Client: The target is a DksA C4-type domain-containing protein from Odoribacter splanchnicus.

Target sequence: MNGKICALDEFKEFLKQLVESGRLEGTELGVAKLVLGKGYGVLSPEQMKVFDRMIDTNVIENCQRCGVPIPWEEMFIAIDNGGYCCYCQHMMEKIEKE

Starting minibinder: SRLREEIEETLRDMLAAVTEPTTRRQLEEKIRRIRRALREGASPEVFEEFIREMREFVENHSFSPIFKVFADELIKLLFEIMN

Computed backbone of the complex, before any changes:
Amino acid sequence: MNGKICALDEFKEFLKQLVESGRLEGTELGVAKLVLGKGYGVLSPEQMKVFDRMIDTNVIENCQRCGVPIPWEEMFIAIDNGGYCCYCQHMMEKIEKE
Amino acid sequence: SRLREEIEETLRDMLAAVTEPTTRRQLEEKIRRIRRALREGASPEVFEEFIREMREFVENHSFSPIFKVFADELIKLLFEIMN
């Protein structure tokens, strides 16, 4: 039971963060906005290919340090920090200060 | 009724996310069985089996991230309809 952690809601928040960050341009940006506004099912087959590739190239499945899967709610932070979950990012920052 | 509408929307989105013909046919058969179970008011045990089947289906295939998101949503909704 997923409780309060709903994969679809967290995925949409990630997509919104990606759109707002300015990392997307052109067709990818337009398709992402369309999914946020009207849903995945309104995309044409070609738009779905663009969307799926955009997600594949932007997500990081596993933390580069510890290997645990990165949840959607941490995904934008992970792409911004080079591929680390929040725990490993914190540990690396702590070591660097020492 | 709202729950059934959400399930149907999720099923449509899942099917839209799959293009490989063999996998698409397998998904279509699973969807038909789910729709029948909803129509006929199947027991919770039937929906528990669909959840198990869907998890196995996802595990044994290389699905896109968006399909996996919808599959997780479907599983959540099937748990809710059992209760």

Consultant: Every structure and binding effect discussed here is inferred by computation rather than observed.

Client: Val69, in the binder's fourth helix, rests against the target's Leu8, Phe11 and Trp72. What does Val69→Asn do?

Consultant: The mutant is predicted to bind far worse, with no reliable placement on the target. An amide among those hydrophobic side chains would probably give up water without finding hydrogen-bond partners. The starting sequence remains the working design.

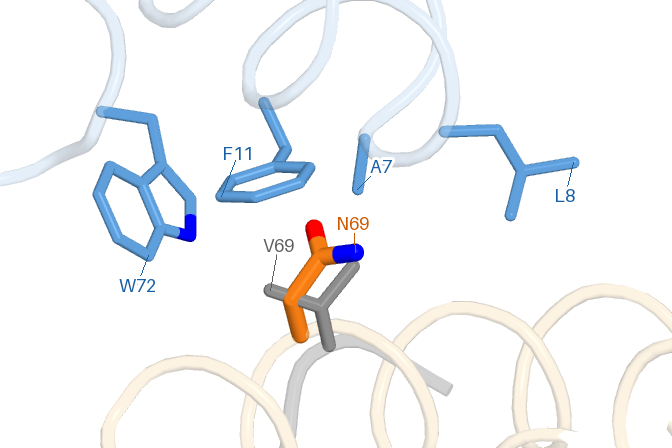
Val69→Asn near target Leu8, Phe11 and Trp72, with the old side chain gray, the new one orange and target residues blue. These views use one predicted model apiece and draw its polar contacts as dashes; only those that persist from model to model count as bonds in the text.

Client: What about Ile66→Glu with Lys76→Ser? In the same helix, Ile66 touches the target's Phe11, Tyr40 and Phe51, and Lys76 touches its Cys6.

Consultant: That pair comes out far behind in the prediction and is dropped. The modelled binding position is too uncertain to read contacts from. Burying a carboxylate among aromatic rings is a plausible cause, though the two mutations are not separated.

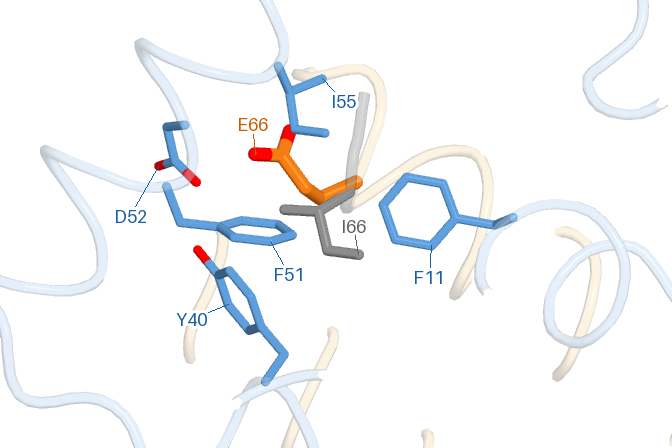
Ile66→Glu with target Phe11, Tyr40, Phe51, Asp52 and Ile55.

Client: In the binder's first helix, Asp13 hydrogen-bonds to the backbone of target Gly41. How does Asp13→Arg fare?

Consultant: Predicted binding is far worse, so Asp13 stays. No dependable complex emerges. Aspartate can accept a hydrogen bond from a backbone NH, whereas arginine is a donor, much longer and oppositely charged, so it probably cannot fill the same role.

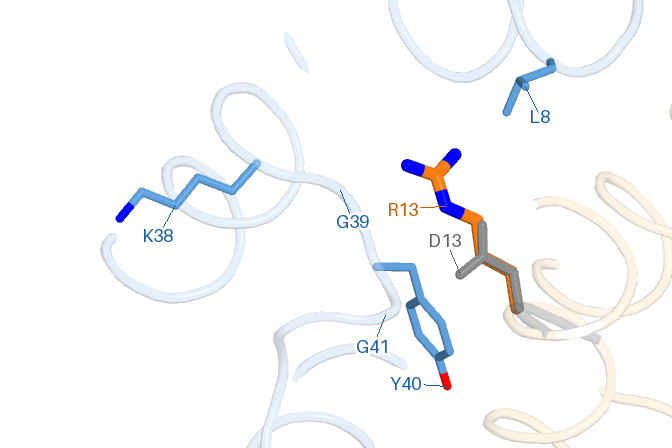
Asp13→Arg, laid onto the earlier design's pose, near target Lys38, Gly39, Tyr40 and Gly41.

Client: Suppose Ile66→Arg is combined with Phe79→Tyr. Ile66 meets the target's Phe11, Tyr40 and Phe51, while Phe79, farther along the helix, has no consistent contact.

Consultant: This mutant falls far behind in the prediction, without a trustworthy pose, and is set aside. Either mutation could contribute, but both mutants with a charge at position 66 do badly, which suggests that the aromatic patch needs a nonpolar partner.

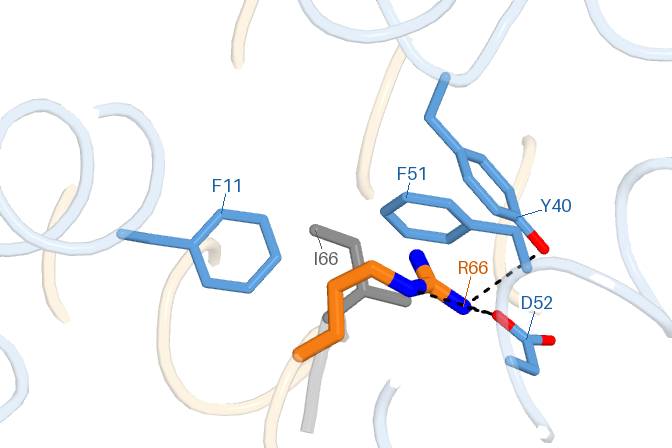
Ile66→Arg with target Phe11, Tyr40, Phe51 and Asp52.

Client: The binder's Asp72 lies against target Ala7. What happens with Asp72→Trp?

Consultant: It is predicted to bind far worse, and the working design is unchanged. The tryptophan finds no lasting contact with the target. A bulky, rigid ring may fit poorly beside the target's N-terminal stretch, where a smaller, polar side chain can stay partly in water.

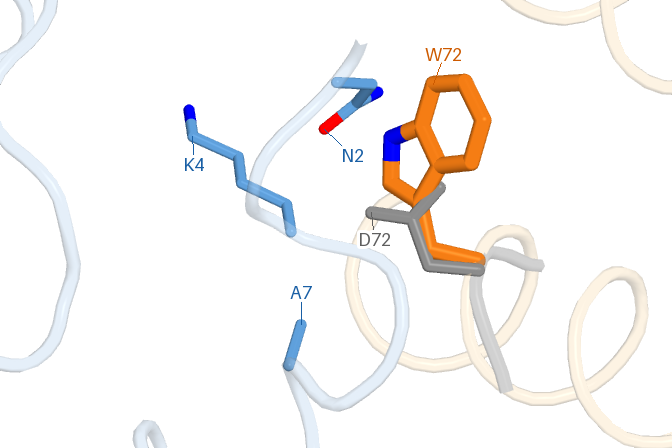
Asp72→Trp beside target Asn2, Lys4 and Ala7.

Client: And Lys76→Gly, at the binder position that touches target Cys6?

Consultant: That mutant comes out ahead in the prediction and becomes the working design. Glycine makes no persistent contact, so the contacts alone do not explain the gain. Glycine usually destabilizes a helix, but removing the long side chain may leave room for the target's N-terminal loop.

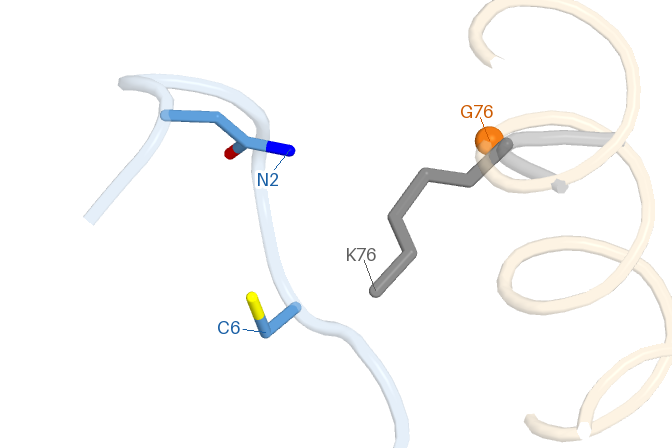
Lys76→Gly near target Asn2 and Cys6.

Client: Binder Glu73 now touches target Leu8 and hydrogen-bonds to its backbone. What does Glu73→Gln change?

Consultant: The mutant is predicted to bind better, and Gln73 is carried forward. It hydrogen-bonds to the backbone of the target's Ile5, Ala7 and Leu8, and binder Asp72 gains contact with Ala7. Glutamine has the same reach as glutamate but can both donate and accept hydrogen bonds, which likely suits a backbone offering carbonyls as well as NH groups.

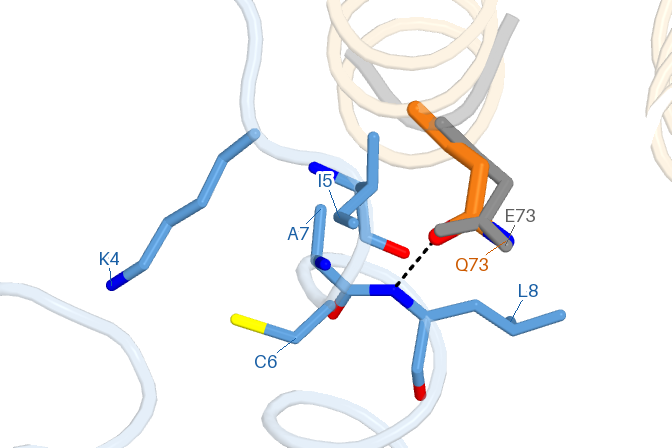
Glu73→Gln alongside the target stretch from Lys4 to Leu8.

Client: How about Gln73→Met together with Gly76→Ser? Gln73 holds those backbone bonds, and Gly76 only brushes the target's Gly3, Lys4 and Ile5.

Consultant: The prediction puts this pair far behind, so Gln73 and Gly76 stay. Met73 lies against the target's Ala7, Leu8 and Phe11, Ser76 just grazes Ala7, and the binder shifts. Its Pro65 loses the target's Ile55 and Trp72, and its Val69 loses Leu8. Binder Glu9 reaches target Leu8, while binder Glu6 meets target Cys6 and approaches the like-charged Asp9. Methionine cannot replace the amide's hydrogen bonds, which may account for the shift, but serine could share the blame.

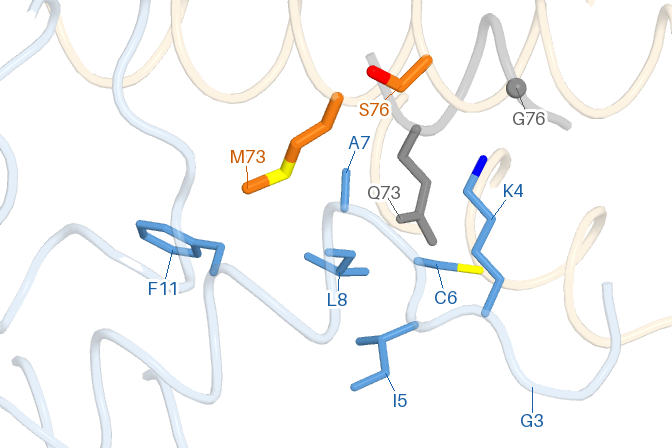
Gln73→Met and Gly76→Ser with target Gly3 through Leu8 and Phe11.

Client: What does Val69→Asn do in the current working design, where the valine contacts the target's Ala7, Leu8, Phe11 and Trp72?

Consultant: Again it is predicted to bind far worse, with no credible docked position, and Val69 is kept. The hydrogen bonds from Gln73 apparently cannot compensate for a polar group in this hydrophobic site.

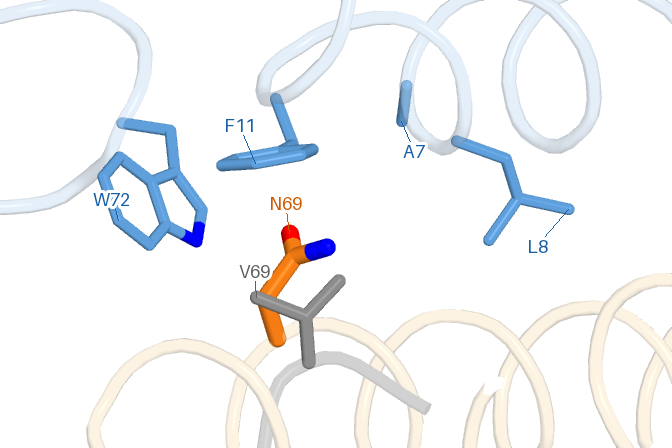
Val69→Asn among target Ala7, Leu8, Phe11 and Trp72.

Client: Consider Pro65→Ile with Asp72→Glu. Pro65 touches the target's Ile55, Asp56 and Trp72. Asp72 touches its Met1, Gly3 and Ala7, hydrogen-bonds to the Gly3 backbone, and shares a backbone-to-backbone bond with Lys4.

Consultant: Together they come out ahead in the prediction, and both enter the working design. Ile65 keeps the target's Ile55 and Trp72 and trades Asp56 for Val59 and Glu61. Glu72 loses the Gly3 hydrogen bond but retains the other contacts and now also lies against Lys4. Binder Lys68 gains a salt bridge to target Glu61. Isoleucine may cover the hydrophobic patch more fully, and glutamate adds flexible reach, but neither can be credited alone.

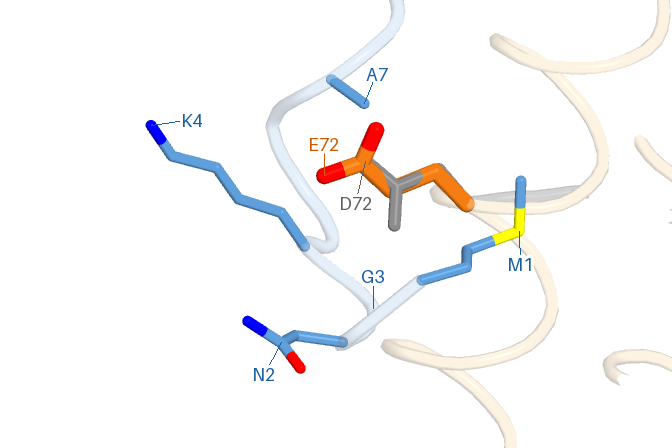
Asp72→Glu with target Met1, Asn2, Gly3, Lys4 and Ala7.

Client: Binder Phe79 makes only glancing contact with target Asn2. What comes of Phe79→Gln?

Consultant: Predicted binding is about the same, and Phe79 stays. The glutamine skims target Gly3 instead. This position seems too peripheral for the choice between a ring and an amide to matter much.

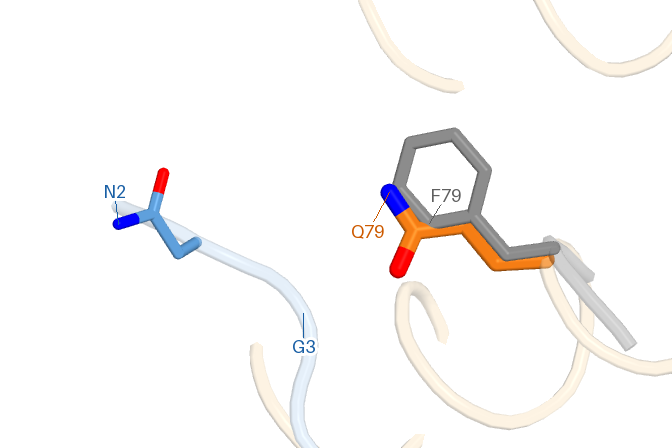
Phe79→Gln near target Asn2 and Gly3.

Client: In the binder's first helix, Ala16 lightly touches the target's Tyr40 and Met48. What about Ala16→Ile?

Consultant: It comes out level in the prediction and is not adopted. Isoleucine settles against the target's Tyr40, Gly41 and Met48, so there is room for it, but the added contact brings no evident benefit.

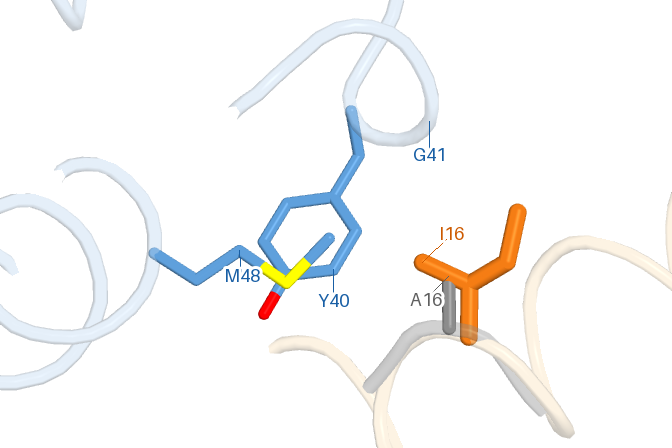
Ala16→Ile facing target Tyr40, Gly41 and Met48.

Client: And Ala16→Val, starting from that same light contact?

Consultant: The prediction is essentially unchanged, so alanine remains. Valine rests against the target's Tyr40 and Met48. Both valine and isoleucine favor helices less than alanine does, which might offset their extra contact.

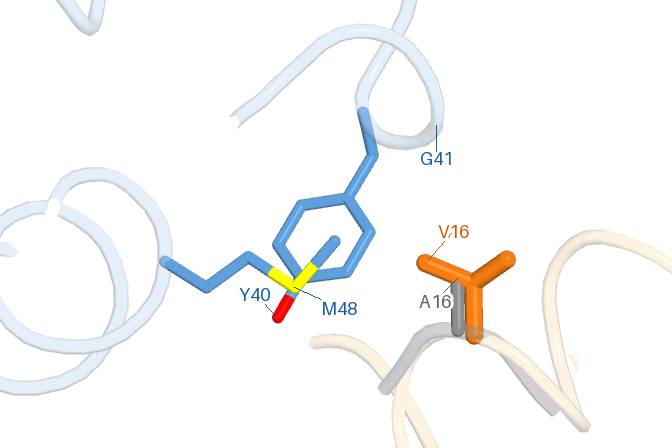
Ala16→Val facing target Tyr40, Gly41 and Met48.

Client: His61 sits in a binder loop with no regular target contact. Does His61→Asn matter?

Consultant: The mutant is predicted to bind about as well, and His61 is retained. Asparagine does not engage the target either, so this is probably a neutral polar swap away from the interface.

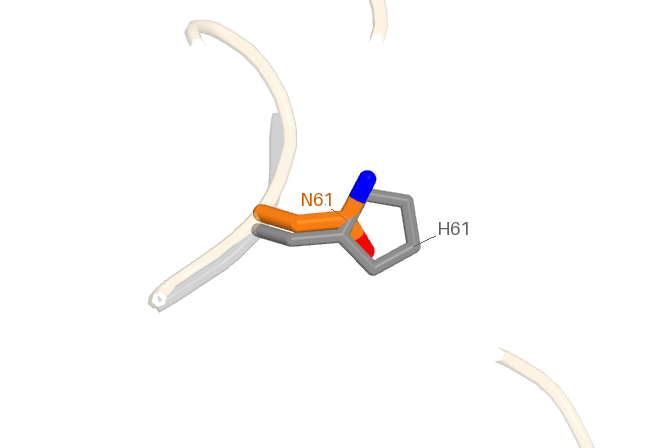
His61→Asn, with no target residue close enough to draw.

Client: What of Ile34→Thr, in the binder's second helix? Ile34 has no stable contact with the target.

Consultant: The two tie in the prediction, and the working design keeps Ile34. Threonine also stays clear of the target, which likely explains the indifference, though this says little about the binder's own stability.

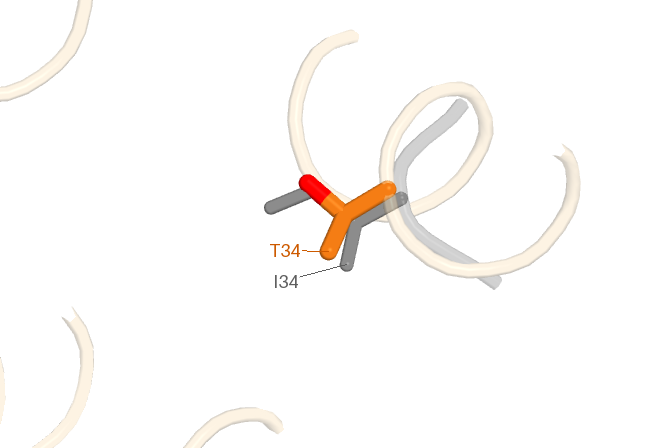
Ile34→Thr, with no target residue near enough to show.

Client: Binder Ile65 contacts the target's Ile55, Val59, Glu61 and Trp72. How does Ile65→Val compare?

Consultant: It is predicted to bind about equally, so Ile65 stays. Valine keeps those partners and adds target Asp56, including a hydrogen bond from the binder backbone. Binder Asp13, Ala16 and Ile66 gain contact with the target's Tyr40, Met48 and Asp52, respectively, while binder Arg55, Val58 and Ala71 lose target Met1. The gains and losses may cancel.

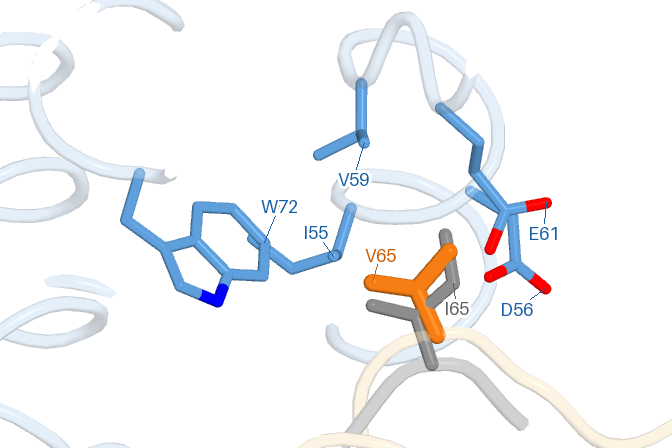
Ile65→Val with target Ile55, Asp56, Val59, Glu61 and Trp72.

Client: Which design is best overall?

Consultant: The one carrying Pro65→Ile, Asp72→Glu, Glu73→Gln and Lys76→Gly. It is predicted to bind far better than the start, with a confidently modelled interface.

Its sequence: SRLREEIEETLRDMLAAVTEPTTRRQLEEKIRRIRRALREGASPEVFEEFIREMREFVENHSFSIIFKVFAEQLIGLLFEIMN

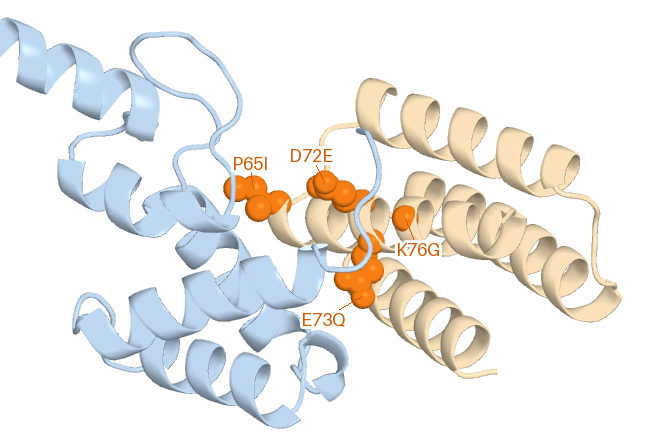
The final complex, with the target pale blue, the binder pale orange and the side chains that differ from the start as orange spheres.

Client: What does this target want from a binder?

Consultant: The predictions favor a helix with a hydrophobic face, here the binder's fourth. Ile66 meets the target's Phe11, Tyr40 and Phe51, Val69 meets its Leu8, Phe11 and Trp72, and Phe70 meets its Leu8 and Tyr40. At binder position 65, isoleucine or valine serves against target Ile55, Val59 and Trp72, with binder Lys68 nearby to pair with target Glu61.

Along the target's N-terminal stretch, they favor glutamine at binder position 73 for backbone hydrogen bonding, glycine at 76, and an acidic residue over tryptophan at 72. Binder Arg55, Val58, Ala71 and Ile75 surround target Met1, and binder Leu77 and Glu80 meet target Ile5, though none of these is varied.

The predictions argue against asparagine at binder position 69 and arginine at 13. From paired mutations, and so less firmly, they also disfavor a charge at 66 and methionine at 73 with serine at 76. The substitutions tried singly at 16, 34, 61 and 79 make no clear predicted difference.